User: The target is the replication protein from Sporosarcina.

Target sequence: MYLLLDEPSFTVQTTIVMEIGFNEAFLLQHLHYRSLISTNKRDGYTWVYKTYEDWKEEIPFWSLNKIRRTIYSLESQGYLISNSSYNKMKIDRTKWYRVDYTKPIFLTQNGTLDVSN

Starting minibinder: DEEDDLYREVAMQAALNFLYRVGEETNLSKEEVEKLRSAIISGFKKAKNEDEIDEVKKKFLHIFKEIYEKAKQ

Backbone model:
Amino acid sequence: MYLLLDEPSFTVQTTIVMEIGFNEAFLLQHLHYRSLISTNKRDGYTWVYKTYEDWKEEIPFWSLNKIRRTIYSLESQGYLISNSSYNKMKIDRTKWYRVDYTKPIFLTQNGTLDVSN
Amino acid sequence: DEEDDLYREVAMQAALNFLYRVGEETNLSKEEVEKLRSAIISGFKKAKNEDEIDEVKKKFLHIFKEIYEKAKQ
């Protein structure tokens, strides 16, 4: 039935906003979308690399401080994992980011965001 | 400023979109939805900066959580 609403996606979005808040859900969803097209595979994971300036270009209506705070909030809660060790140059301020799809909220959904179904 | 004005509009639209989803999922009446819509618009119009906009978002998220909890009963 092609007229059915995308109920699983709608439910997931509602549930995650309720769990972690609008700002965290927005940034995490944005990271997820970038992960879908990323080819940066390291250590069995797909990563998205960007500087804070890249984040600002993509979310221009947030201050850099808000971007930073939201990323730290997601990291502290375990939803977002960042890594600088893949950078080849020490002056490279790029970080590598991924969503932790093993968080319990994702395991109660109909499959993970990478969909094992 | 211009960044705060854009953020206010984006945040207000996100809250309004979420309201409509909550209304559908919990079967709010048209009157209840319109009352909340007006409160959301008023709340964001009063927010002066990024931090105040975020406080409005938190306020309405709390209200949405209460609506869901009541609908589960």

Advisor: Every structure and every effect on binding described here comes from computation, not from an experiment.

User: The first trial is L6F+K65G. What does it do?

Advisor: Binder Leu6 rests against target Phe61, while binder Lys65 lies along target Met18 and hydrogen-bonds to its backbone. The pair is expected to hurt badly, and the binder gets no reliable placement. Glycine removes the side chain that reaches Met18 and may weaken the helix, though the bulkier phenylalanine could also be responsible.

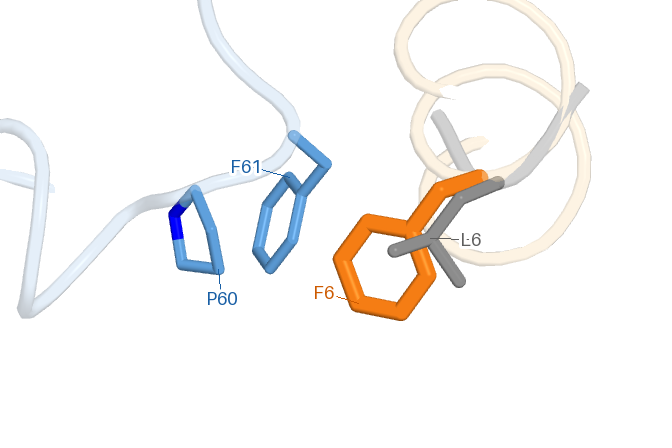
L6F near target Pro60 and Phe61, overlaid on the parent's pose, with the old side chain gray, the new one orange and target residues blue. Each close-up shows one of several predicted models, with close polar atoms joined by dashes; the discussion ignores those that don't recur across predictions.

User: What about E50K+D54Y?

Advisor: Binder Glu50 hydrogen-bonds to target Ser63 and touches Lys66; binder Asp54 hydrogen-bonds to target Asn23 and forms a salt bridge with Lys66. The variant scores far below the parent sequence, with its position uncertain. Removing two negative charges and adding a positive one probably suits this basic patch poorly.

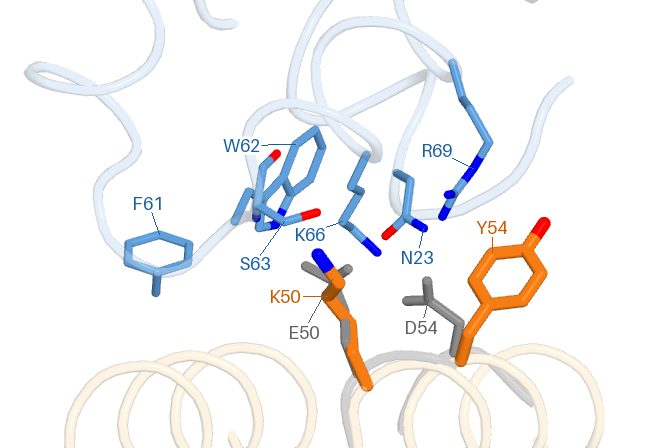
E50K+D54Y overlaid on the parent's pose, near target Asn23, Ser63, Lys66 and Arg69.

User: And Y7F+K57V+Y68Q?

Advisor: Binder Tyr7 contacts target Phe61, Trp62 and Lys66, with hydrogen bonds to Asn23 and Lys66. Binder Lys57 lies against target Phe22 and hydrogen-bonds to Asn23, and binder Tyr68 covers target Thr14 and Met18.

This scores far below the parent sequence. Phe7 and Val57 keep the nonpolar contacts but lose the hydrogen bonds, and Gln68 only grazes Met18. Packing also shifts nearby: binder Phe18 and Leu61 leave target Phe22, while binder Ala14 reaches it. The cost may lie in these combined changes.

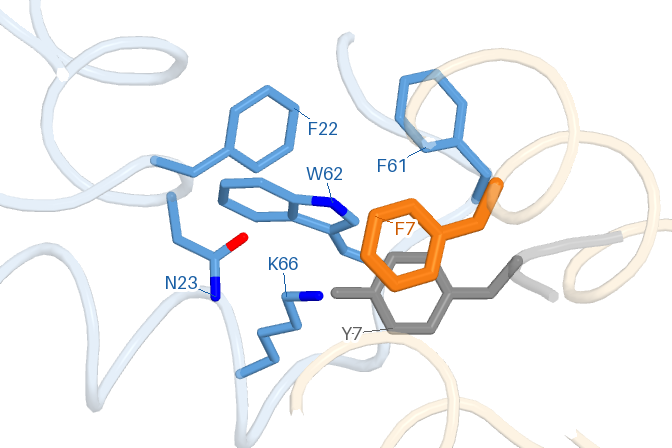
Y7F beside target Asn23, Phe61, Trp62 and Lys66.

User: How does E3R+D51N fare?

Advisor: Binder Glu3 and Asp51 form salt bridges with target Lys56 and Arg69, respectively. Replacing them is expected to hurt greatly, and no dependable complex emerges. Arginine would put like charges together, and neutral asparagine cannot form a salt bridge.

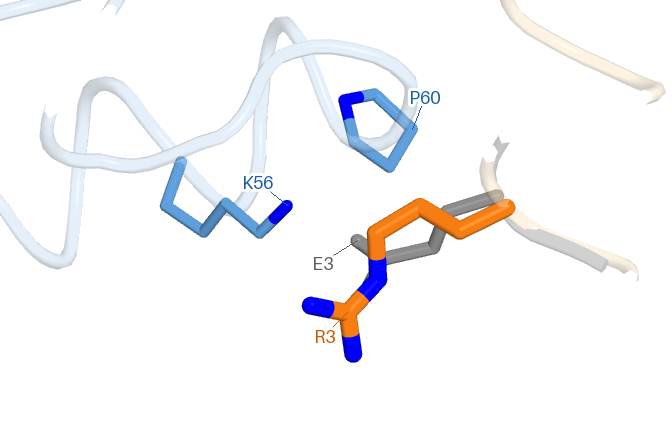
E3R overlaid on the parent's pose, near target Lys56 and Pro60.

User: What happens with V10M+D51E+F64V?

Advisor: Binder Val10 touches target Phe61, binder Asp51 pairs with target Arg69, and binder Phe64 meets target Phe22. The variant falls far below the parent sequence, without a settled binding position. Charge and hydrophobic character are preserved, so the altered side-chain sizes are the likelier problem.

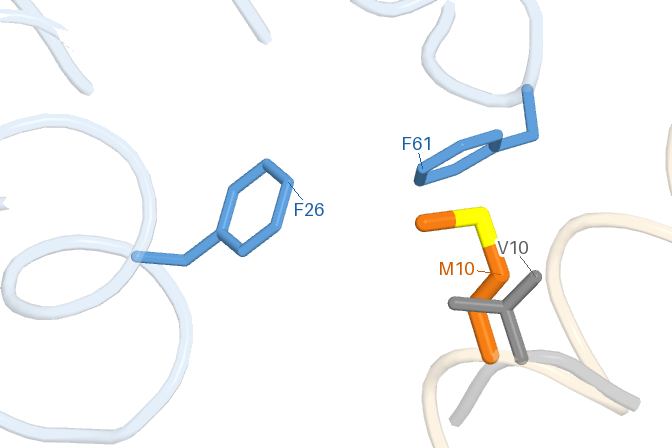
V10M overlaid on the parent's pose, near target Phe26 and Phe61.

User: What about F18Y+F64K?

Advisor: Binder Phe18 sits among target Thr14, Val17, Met18 and Phe22, and binder Phe64 also touches Phe22. The mutations are expected to hurt severely, leaving the placement unresolved. Bringing a hydroxyl and a charge to this largely nonpolar surface is plausibly costly.

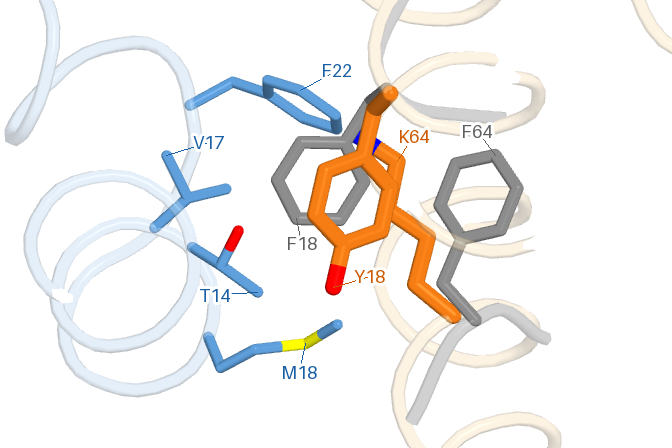
F18Y+F64K overlaid on the parent's pose, near target Thr14, Val17, Met18 and Phe22.

User: And R21Q+E25N+D54E?

Advisor: Binder Arg21 and Glu25 both touch target Phe10, while binder Asp54 links target Asn23 and Lys66. This scores far lower, with no trustworthy arrangement of the chains. Glutamate keeps the charge but may be too long for those links; the shorter side chains near Phe10 could matter too.

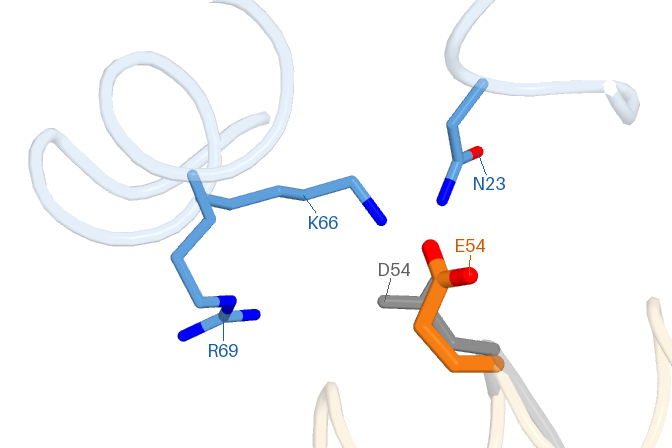
D54E overlaid on the parent's pose, near target Asn23, Lys66 and Arg69.

User: What does F18Y+K57H do?

Advisor: Binder Phe18 occupies the nonpolar patch around target Met18, and binder Lys57 spans target Phe22 and Asn23. The pair is expected to hurt badly, and the docking is uncertain. Tyrosine may fit that patch poorly, and histidine lacks lysine's flexible reach.

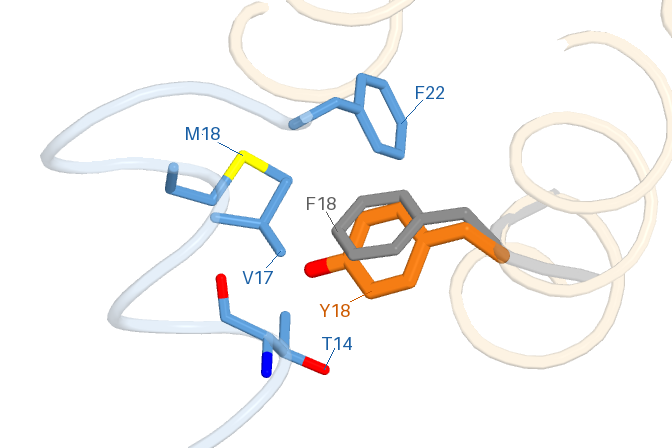
F18Y overlaid on the parent's pose, near target Thr14, Val17, Met18 and Phe22.

User: How about Y7L+E50Y?

Advisor: Binder Tyr7 lies against target Phe61, Trp62 and Lys66 and bonds to Asn23 and Lys66, while binder Glu50 bonds to target Ser63. The result scores far below the parent sequence and has no reliable placement. Losing the carboxylate that accepts hydrogen bonds from Ser63 is one possible cause.

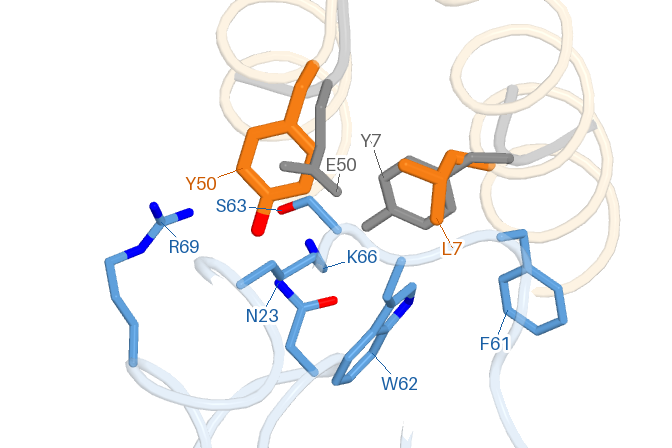
Y7L+E50Y overlaid on the parent's pose, near target Asn23, Phe61, Trp62, Ser63 and Lys66.

User: And L6W+F18L+E50H?

Advisor: Binder Leu6 meets target Phe61, binder Phe18 the patch around target Met18, and binder Glu50 target Ser63 and Lys66. A large drop in score follows, with the binder's position unresolved. Three contact sites change at once, so the loss cannot be assigned to one.

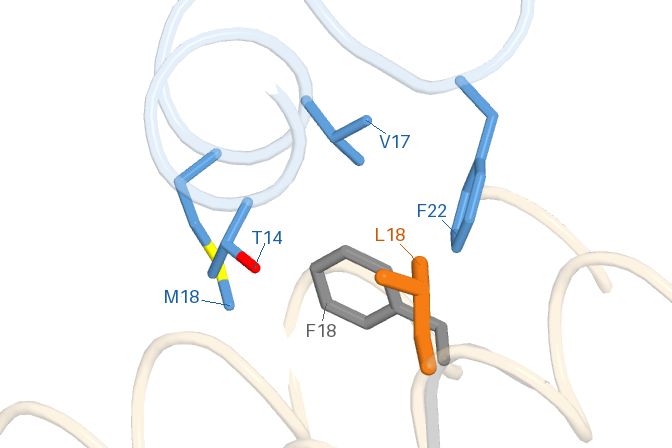
F18L overlaid on the parent's pose, near target Thr14, Val17, Met18 and Phe22.

User: What happens with L6M+Y7G?

Advisor: Binder Leu6 and Tyr7 both touch target Phe61, and Tyr7 also reaches target Asn23, Trp62 and Lys66. The pair is expected to help, and this variant becomes the parent sequence.

Met6 keeps the Phe61 contact, Gly7 only brushes that ring, and binder Asp54 now also rests against target Lys66. Tyr7's hydrogen bonds are therefore dispensable in this setting. Removing its ring may let Lys66 settle against Asp54, or flexible methionine may fit Phe61 better.

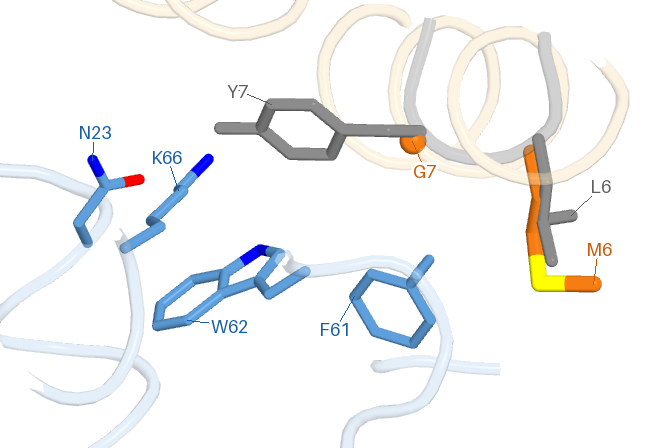
L6M+Y7G beside target Asn23, Phe61, Trp62 and Lys66.

User: What about V10I+Q13K+Y68Q?

Advisor: In the new parent sequence, binder Val10 touches target Tyr2 and Phe61, binder Gln13 has no steady partner, and binder Tyr68 covers target Thr14 and Met18. The variant scores about level, so it is not carried forward. Ile10 keeps Phe61, Gln68 keeps Met18, and Lys13 stays free, suggesting that the lost Tyr2 and Thr14 contacts matter little.

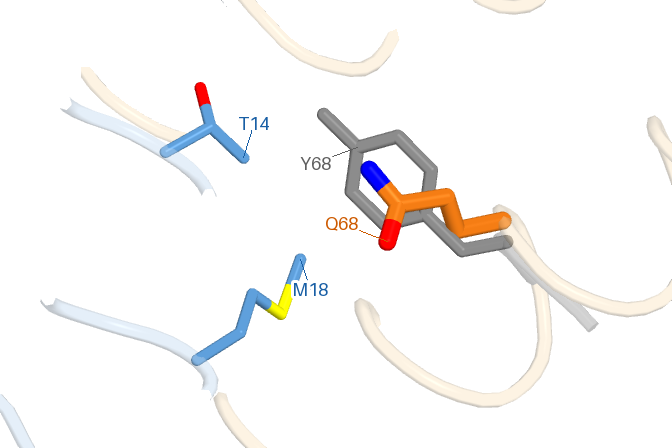
Y68Q beside target Thr14 and Met18.

User: And A14Y+R21Y?

Advisor: Binder Ala14 touches target Tyr2, and binder Arg21 lies against target Phe10. These mutations are expected to hurt greatly. Tyr14 reaches target Phe22 and Phe26, and Tyr21 keeps Phe10, so the contacts alone do not explain the drop. A large ring in place of alanine may crowd the interface.

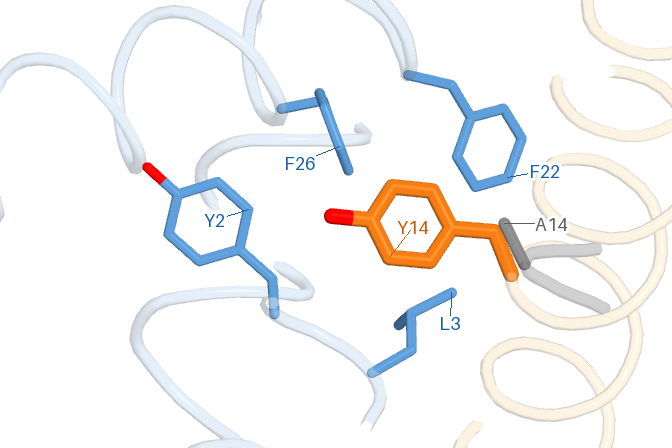
A14Y among target Tyr2, Leu3, Phe22 and Phe26.

User: How does M6W+F18H+E25M fare?

Advisor: Binder Met6 contacts target Phe61, binder Phe18 sits by target Val17, Met18 and Phe22, and binder Glu25 skims target Phe10 and Thr14. It scores far below the parent sequence, with no convincing complex. Tryptophan may be too bulky, or histidine too polar for its surroundings.

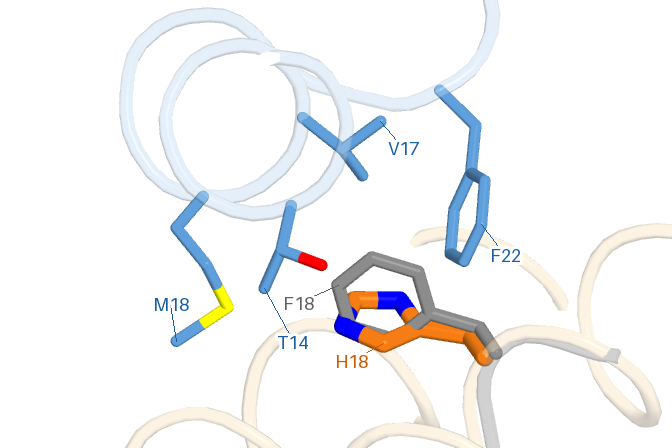
F18H overlaid on the parent's pose, near target Thr14, Val17, Met18 and Phe22.

User: What does A14G+E50I do?

Advisor: Binder Ala14 touches target Tyr2, and binder Glu50 bonds to the side chain and backbone of target Ser63. The pair is expected to hurt badly, and the placement becomes unreliable. Isoleucine cannot make those hydrogen bonds, and glycine may loosen the first helix.

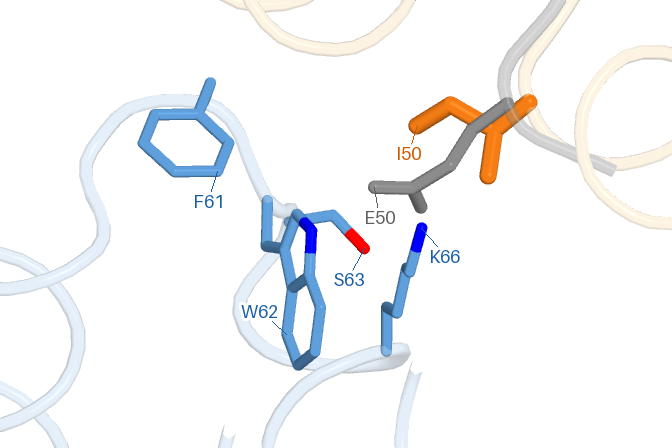
E50I overlaid on the parent's pose, near target Phe61, Trp62, Ser63 and Lys66.

User: What about N17H+R21K+L61Y?

Advisor: Binder Asn17 has no lasting target contact, binder Arg21 touches target Phe10, and binder Leu61 nestles against target Val17, Met18 and Phe22. The score falls far below the parent sequence's, and the binding position is uncertain. Tyrosine may overfill leucine's space, though that mutation is not tested alone.

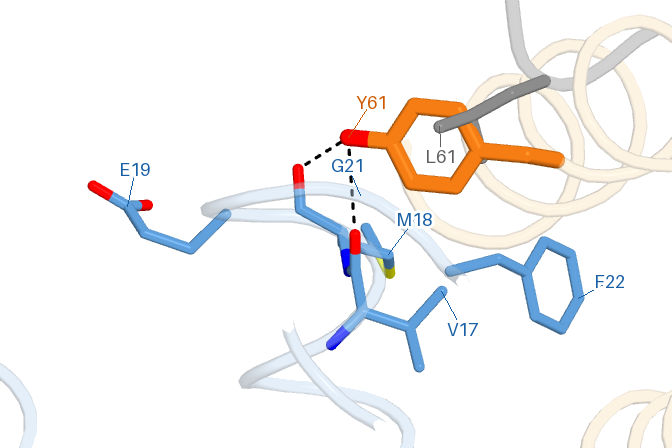
L61Y beside target Val17, Met18, Glu19, Gly21 and Phe22.

User: And Q13I+N17W+F64M?

Advisor: Binder Gln13 and Asn17 lack steady target partners, while binder Phe64 rests on target Phe22. The set is expected to hurt severely, yielding no dependable placement. Losing the aromatic contact could be responsible, as could adding hydrophobic bulk to the first helix.

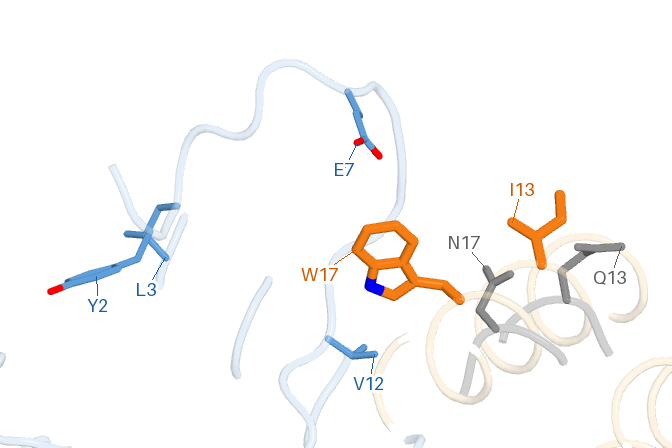
Q13I+N17W near target Tyr2, Leu3, Glu7 and Val12.

User: How about M6I+E25L+E50M?

Advisor: Binder Met6 touches target Phe61, binder Glu25 grazes target Phe10 and Thr14, and binder Glu50 engages target Ser63 and Lys66. This scores far lower, again without a settled position. Methionine has roughly glutamate's length but no carboxylate, which may be the problem, although the other mutations could contribute.

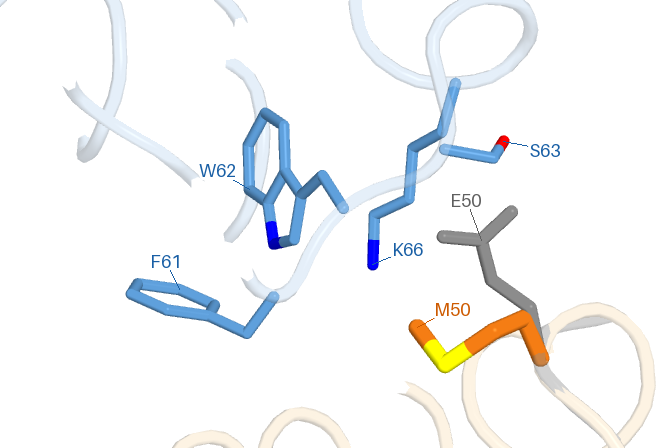
E50M overlaid on the parent's pose, near target Phe61, Trp62, Ser63 and Lys66.

User: What happens with Q13K+A15V+F18V?

Advisor: Binder Gln13 has no steady contact, binder Ala15 just reaches target Phe22, and binder Phe18 touches target Thr14, Val17, Met18 and Phe22. The variant scores above the parent sequence and replaces it.

Val15 now sits against Phe22, Val18 keeps Val17 and Phe22, and Lys13 remains free. Binder Ala14 also gains Phe22, binder Phe64 reaches Met18, and binder Arg21 moves from Phe10 to Thr14, which binder Tyr68 releases. Shrinking position 18 while enlarging position 15 may let the helices fit more snugly around Phe22, but neither valine is tested separately.

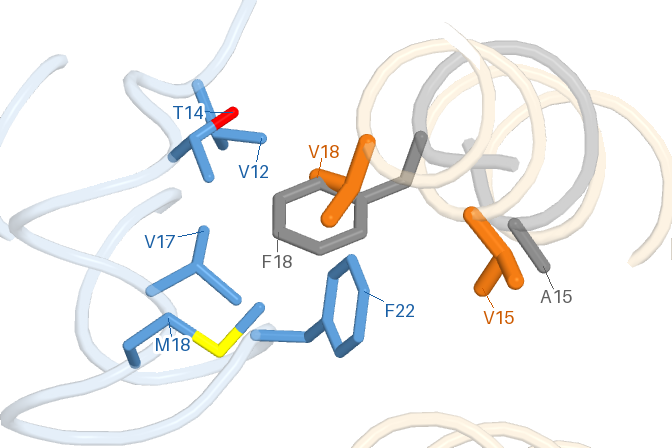
A15V+F18V beside target Val12, Thr14, Val17, Met18 and Phe22.

User: Which design is best overall?

Advisor: The one carrying L6M+Y7G+Q13K+A15V+F18V, which scores above the starting design and has a confidently predicted interface.

Final sequence: DEEDDMGREVAMKAVLNVLYRVGEETNLSKEEVEKLRSAIISGFKKAKNEDEIDEVKKKFLHIFKEIYEKAKQ

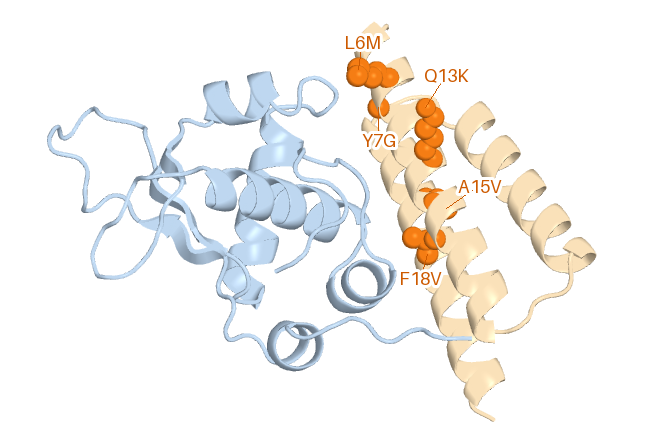
The whole final complex, with the target pale blue, the binder pale orange and side chains that differ from the start as orange spheres.

User: What does this target want from a binder?

Advisor: The predictions favor close nonpolar packing on target Val17, Met18 and Phe22. Binder Ala14, Val15 and Val18 supply compact side chains from the first helix, while Leu61, Phe64, Lys65 and Tyr68 cover Met18 from the third. Target Phe61 is served by binder Met6 and Val10, with no need for a ring at position 7.

They also favor acidic side chains facing the target's polar and basic residues: binder Glu3 at Lys56, Glu50 at Ser63, and Asp54 at Asn23, Lys66 and Arg69. Binder Lys57 adds a hydrogen bond to Asn23 while lying along Phe22.

Every variant replacing binder Glu50, Asp54, Lys57 or Phe64 scores far lower, though always alongside other mutations. With that same caveat, the predictions argue against large rings at binder positions 6, 14 and 61, polar rings at 18, and positive charges in place of the interface acids.